The target is a DUF1722 domain-containing protein from Bacillaceae, possibly a single domain of it. Its site is a largely helical surface that mixes aromatic, aliphatic and charged side chains, and the binder is a nanobody.

Target sequence: MKKETELLWASEKYSVMAKGYNFYKDIQGKMREARSAEDYYEIQRLIADYKQKPYDKKALINTLEHVWGYFKKEAEENDKKHFFSLLNELKELEVVEMDDIPYEMKLFLHYLLQKYPSDFLNQSTFIKK

Starting nanobody: EVQLVESGGGLVQPGGSLRLSCAASDYTFSIAVMGWYRQAPGKGREFVAAIFGSGYIDYADSVKGRFTISRDNSKNTVYLQMNSLRAEDTAVYYCAAMTYEVLRFTYWGQGTQVTVSS

This is the structural model for those sequences.
């Protein structure tokens, strides 16, 4: 139960973070304190519940900046400029919530992941889904 | 299914030029990124250049200023103009495509040989 929950959380943390930073912090705290099988079952249920929510635009922007951190040491200047151009386009949208990451950003993230592989991001449902 | 056919490879002297072409089949409006990769004997496949449907263009540092990627949407064709060729550019050049559906370079051409030698 513990190992299974740890693997699940590693894959889902950015999906949850993009729904709300407070949701991410809630799970993070519960993972730190979890001891019993019942604790881990509750965490798995909460992850599923948080994932059903729409993306919060501010939380999504914050999450994308965290994801950029995996690329920034290796990324060429053109990659950086394009990422932040797409991020600025997202910031300018007149919405509070979204059903999905803007398609051009999702496309570019997959492109970046092939150019600059990351084992962690390759297993992240935020990116690969 | 996307089919990619490269042409334009050959033997050229250092400092010379070649123009590679990659013709895509009937599914080009579903293609998100067209790219060029190359593979020298005994080495891994190396990124060369990419062009996005949005117009964003990317180059490997080793070819910047010497190679130019472009496209002709009316012919469903992507070009790689290679100038100031060097011996280290010798490789099999592959055209690759990433589609909107898969978001991964999954379609590859058969490759065309470029040899730069004196």

Numbering is sequential along each chain and follows no antibody scheme. All structures and effects come from comparing computed predictions, and none is measured.

At the start, the binder's Ala32, Val33 and Phe52 cover target Leu107, while its Ala50, Phe52, Met98 and Phe105 surround target Tyr111. Each mutant is built from and compared with the current lead, initially this nanobody.

## Mutant 1: S54D and R104K

With S54D and R104K, the nanobody is predicted to bind far more loosely. In the current lead, Ser54 in CDR2 grazes target Glu104, and Arg104 in CDR3 rests on target Gln114, near the like charge of Lys128. The mutant cannot be placed reliably on the target. An aspartate beside Glu104 may be repelled, but neither swap is isolated, and both are dropped.

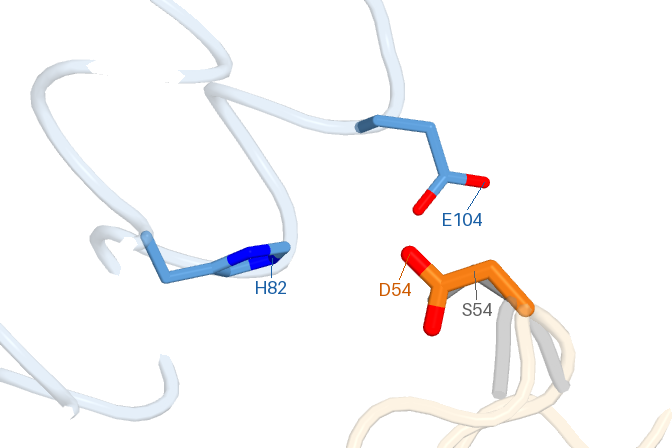
S54D is overlaid on the earlier pose near target His82 and Glu104, with the old side chain gray, the new one orange and target residues blue. In every panel, a dashed line is a polar contact in that particular model; the discussion ignores those that don't recur across predictions.

## Mutant 2: M34T and R104F

After M34T and R104F, predicted affinity improves. Position 34 in CDR1 makes no stable contact in either form. Phe104 lies against target Lys106, His110, Ile127 and Lys128, and its backbone hydrogen-bonds to His110. Binder Tyr37 and Met98 gain packing, while Tyr56, Leu103 and Phe105 lose some. A neutral ring plausibly suits this lysine-flanked patch better than a positive charge does. Both swaps enter the current lead.

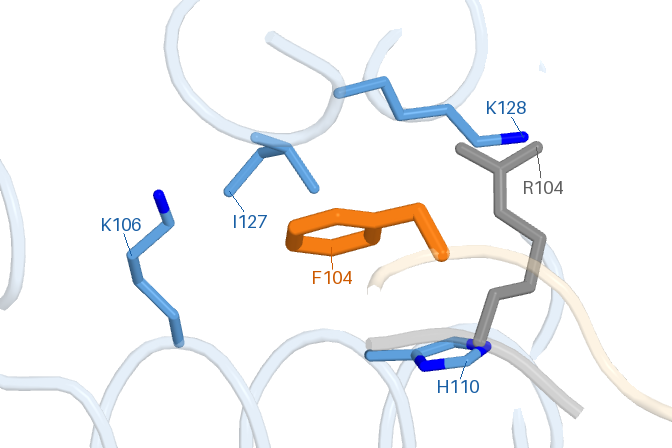
R104F is shown with target Lys106, His110, Ile127 and Lys128, the old binder overlaid on the new pose.

## Mutant 3: Y56L

Y56L is about neutral for predicted binding. Tyr56 in CDR2 hydrogen-bonds to the backbone of target Asn78 and leans on His82. Leucine only brushes His82, and binder Val33 loses target Leu107. The tyrosine's contacts therefore appear dispensable, though the current lead keeps it.

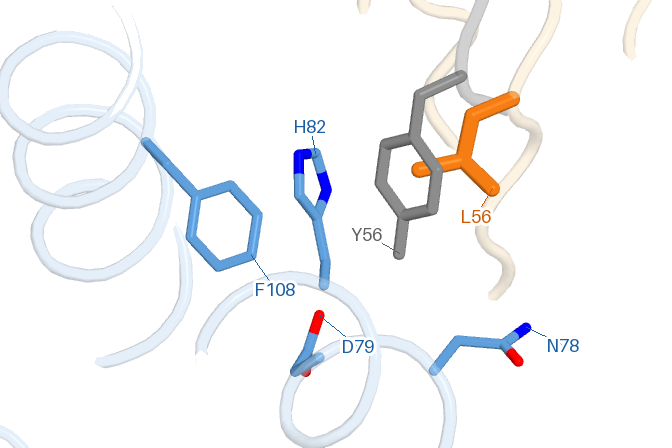
Y56L is shown beside target Asn78, Asp79, His82 and Phe108.

## Mutant 4: A32N, F52P, L103S and F104I

The computed outcome for A32N, F52P, L103S and F104I is a large loss. All four original residues pack against the target, including Phe52 in CDR2, which spans target Leu107, Phe108 and Tyr111. No dependable pose emerges for the mutant. Removing two rings probably strips away hydrophobic contact, and proline may distort CDR2. The set is discarded.

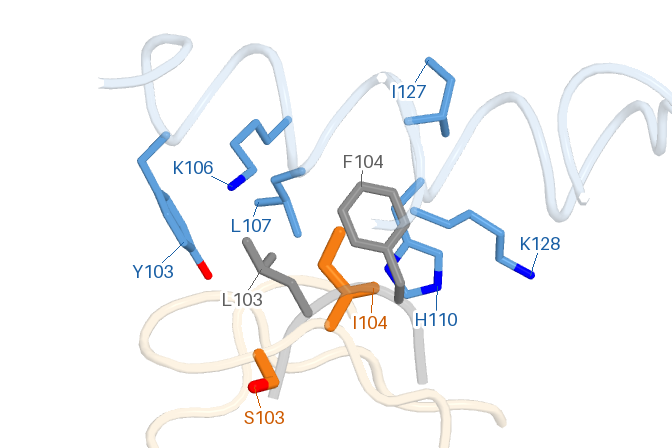
F104I and L103S are overlaid on the earlier pose near target Tyr103, Lys106, Leu107 and His110.

## Mutant 5: M98E and T106S

For M98E and T106S, modelled binding is far lower. In CDR3, Met98 sits among target Leu107, His110, Tyr111 and Gln114, and Thr106 hydrogen-bonds to target His110 and Gln114. The mutant's placement is too uncertain to assign contacts. Burying a carboxylate in this mostly nonpolar spot is a likely cost, although serine may contribute. Neither swap is kept.

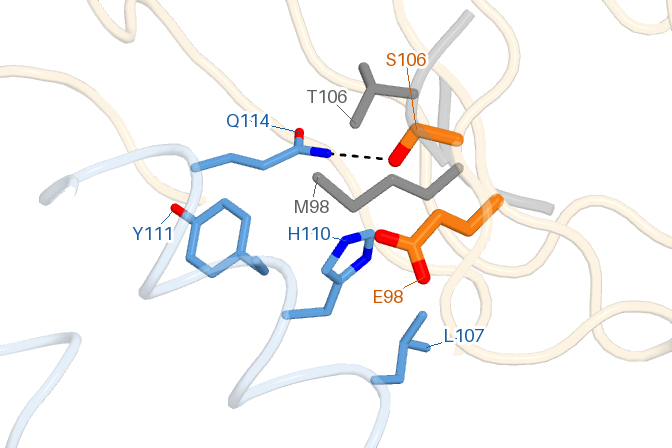
M98E and T106S are shown with target Leu107, His110, Tyr111 and Gln114.

## Mutant 6: L103F

The predicted effect of L103F is roughly neutral. Leu103 in CDR3 touches target Tyr103, Lys106 and Leu107. Phenylalanine keeps these and adds His110, while binder Thr106 gains packing on target Gln114 and binder Phe104 loses target Ile127. The larger ring seems merely to redistribute contact, and leucine stays.

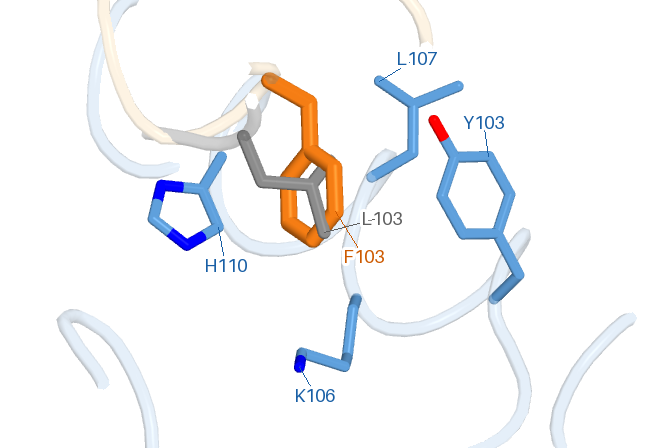
L103F is shown against target Tyr103, Lys106, Leu107 and His110.

## Mutant 7: M98I

With M98I, the nanobody is predicted to bind more tightly. Isoleucine gives up target Leu107 but retains His110, Tyr111 and Gln114. Binder Tyr37, Asp58 and Phe104 gain packing on target Lys115, Tyr111 and Tyr103, respectively, while binder Leu103 loses contacts and Tyr100 loses a backbone hydrogen bond. The stiffer, branched side chain may let the surrounding surfaces fit more closely. This mutant becomes the current lead.

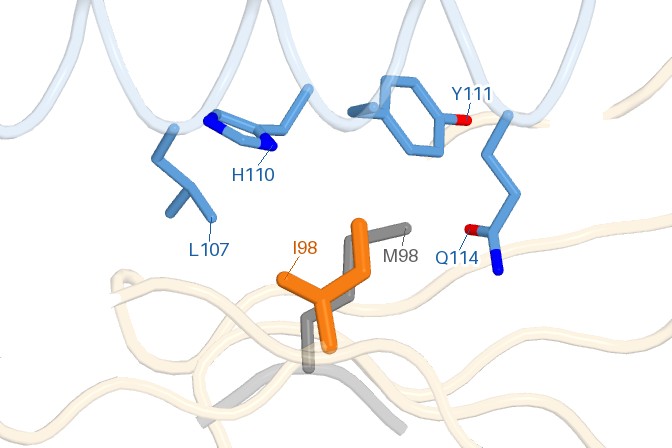
M98I is shown among target Leu107, His110, Tyr111 and Gln114.

## Mutant 8: V33P, Y56F, Y100D and F104Y

After V33P, Y56F, Y100D and F104Y, expected affinity is greatly reduced. Pro33 in CDR1 loses target Tyr111, and Tyr104 loses target Tyr103. Phe56 trades its hydrogen bond for wider packing, and Asp100 adds a hydrogen bond to target Tyr103. Binder Ala32, Tyr37 and Asp58 also lose packing on target Leu107, Lys115 and Tyr111, respectively. Weaker coverage of this helix may outweigh the new contacts, and the current lead stands.

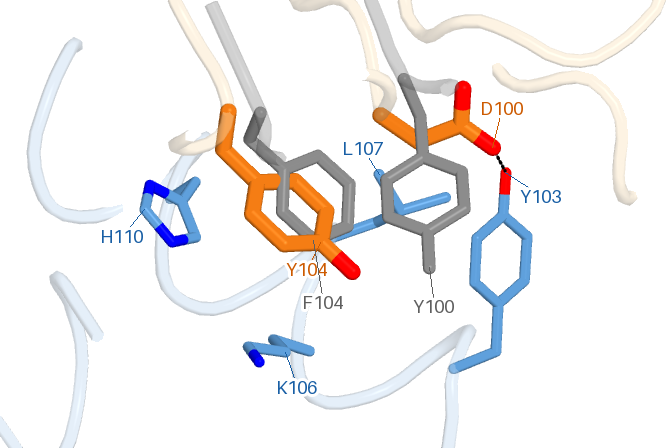
F104Y and Y100D are shown with target Tyr103, Lys106, Leu107 and His110.

## Mutant 9: Y100K and V102G

Y100K and V102G together are about neutral for modelled binding. Tyr100 in CDR3 lies against target Tyr103, whereas Lys100 reaches it through a backbone hydrogen bond. Position 102 has no lasting contact either way, and binder Asp58 loses its packing on target Tyr111. The ring at 100 appears replaceable, but neither swap is adopted here.

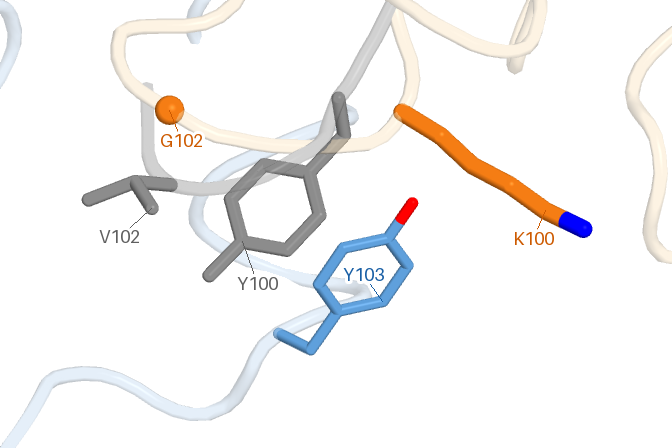
Y100K and V102G are shown with target Tyr103.

## Mutant 10: A32Q

The computed outcome for A32Q is essentially a wash. Glutamine in CDR1 preserves alanine's contact with target Leu107 and adds packing and a hydrogen bond to target Tyr103. The cost of ordering and desolvating a flexible amide may offset these additions. Alanine remains in the current lead.

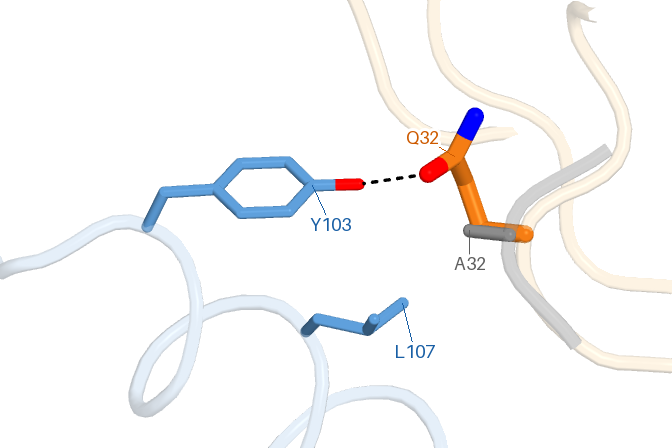
A32Q is shown beside target Tyr103 and Leu107.

## Mutant 11: T34M, G53R, V102E and L103E

For T34M, G53R, V102E and L103E, predicted binding is roughly steady. Of the original residues, only Leu103 reaches the target, skimming Lys129, and no replacement holds a contact. The new charges are presumably tolerated because they face solvent. Restoring Met34 without evident cost also hints that R104F drives the gain in mutant 2. None of the four is retained.

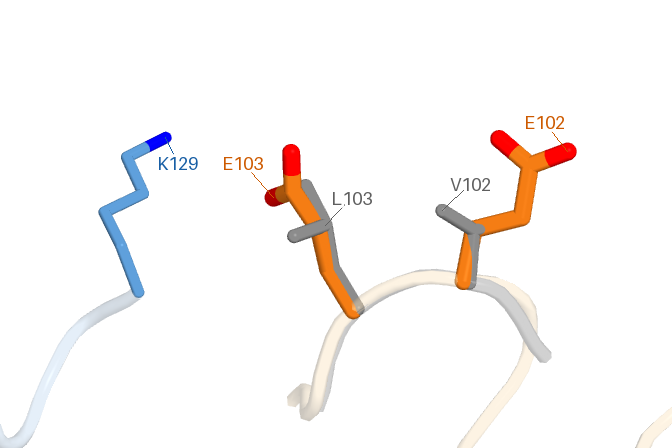
L103E and V102E are shown with target Lys129.

## Mutant 12: F52D and I98T

The predicted effect of F52D and I98T is strongly unfavorable. Between them, Phe52 and Ile98 cover target Leu107, Phe108, His110, Tyr111 and Gln114. The mutant yields no trustworthy pose. Small polar side chains probably match this hydrophobic center poorly, though the two effects cannot be separated. Both swaps are dropped.

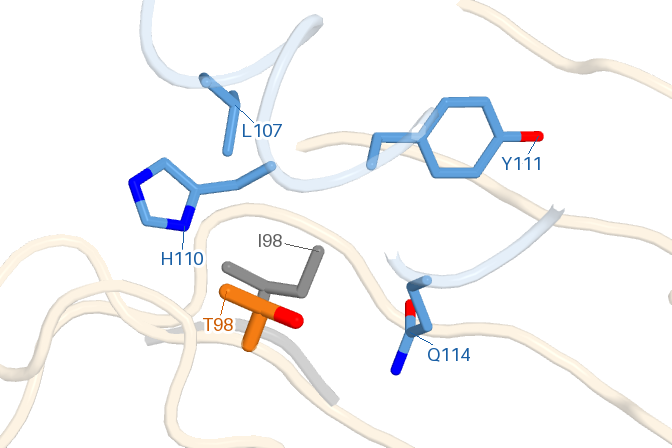
I98T is overlaid on the earlier pose among target Leu107, His110, Tyr111 and Gln114.

## Mutant 13: V33I and I98V

With V33I and I98V, the nanobody is expected to bind more loosely. Ile33 keeps valine's contacts with target Leu107 and Tyr111, but Val98 holds only target His110, losing Tyr111 and Gln114. Binder Leu103 regains packing as Tyr37 and Phe104 lose some. These shifts suggest that valine is too short at 98, although V33I is not tested alone. The current lead is unchanged.

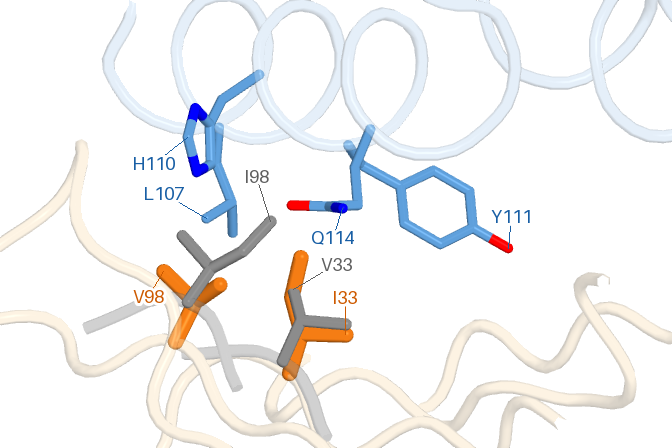
I98V and V33I are shown with target Leu107, His110, Tyr111 and Gln114.

## Mutant 14: D58Y and F104H

After D58Y and F104H, computed affinity is sharply reduced. Despite lying near target Glu76 and Asp79, Asp58 in CDR2 forms a salt bridge with target Lys115 and a hydrogen bond to Tyr111. Tyrosine exchanges these for target Asn78 and His82. His104 only grazes target His110 and Lys128, where phenylalanine packs broadly. Either loss could explain the result, and neither swap is kept.

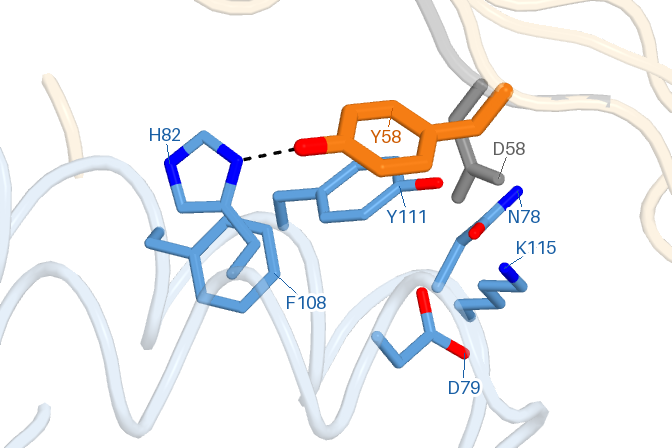
D58Y is shown with target Asn78, Asp79, His82, Tyr111 and Lys115.

## Mutant 15: A32R, V102G, F105Y and T106N

The combination of A32R, V102G, F105Y and T106N is a winner for predicted binding. Arg32 keeps target Leu107 and adds packing and a hydrogen bond to Tyr103. Asn106 hydrogen-bonds to target Gln114, which threonine merely touches in the current lead. Positions 102 and 105 make no stable contact before or after. The new hydrogen bonds may help, but glutamine at 32 makes the same contacts without a gain, so contacts alone do not identify the cause. All four swaps are carried forward.

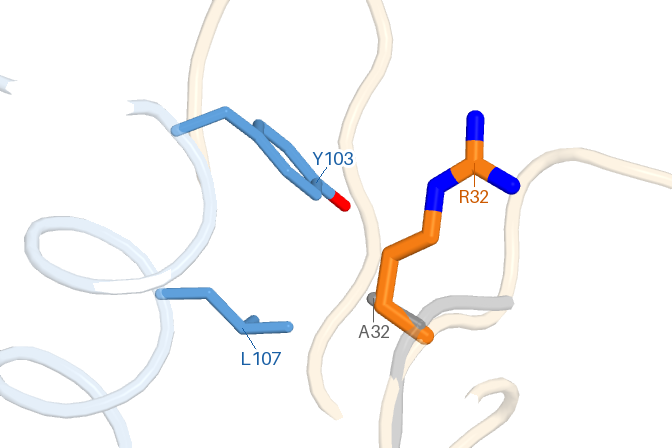
A32R is shown beside target Tyr103 and Leu107.

## Final design and interface preferences

Mutant 15 is the best design overall and is predicted to bind far better than the start. It carries A32R, M34T, M98I, V102G, R104F, F105Y and T106N.

Final sequence: EVQLVESGGGLVQPGGSLRLSCAASDYTFSIRVTGWYRQAPGKGREFVAAIFGSGYIDYADSVKGRFTISRDNSKNTVYLQMNSLRAEDTAVYYCAAITYEGLFYNYWGQGTQVTVSS

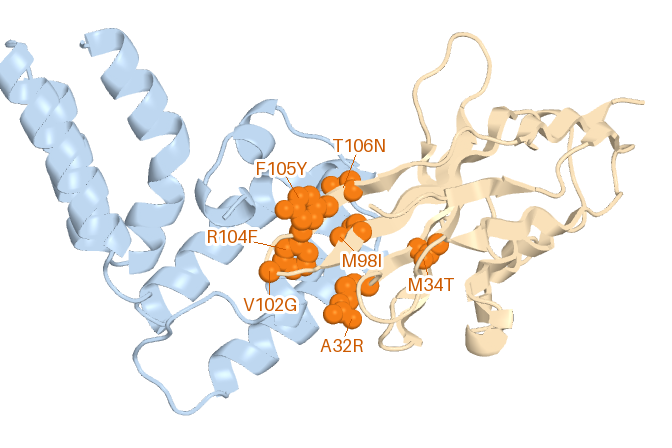
The final complex shows the target in pale blue and the binder in pale orange, with side chains that differ from the start as orange spheres.

The predictions favor hydrophobic coverage of the target's helical stretch from Tyr103 to Lys115. On the binder, this means a compact valine at 33 and an aromatic ring at 52 over target Leu107 and Tyr111, isoleucine at 98 against target His110, Tyr111 and Gln114, and phenylalanine at 104 across target Tyr103, Lys106, Leu107 and His110. Only Ile98 is supported by a single swap, and the others are inferred from combinations.

Polar partners border this center. The favored design keeps the acidic Asp58 for target Tyr111 and Lys115, bonds framework Tyr37 and Asn106 to target Gln114, and extends Arg32 to target Tyr103. Binder positions 34, 53, 56, 100, 102 and 103 each tolerate at least one substitution.

The predictions argue against charged, polar or shorter side chains at 98, loss of the ring at 52, replacement of Asp58 or Phe104, and proline at 33 or 52, although each of these is tested only alongside other swaps.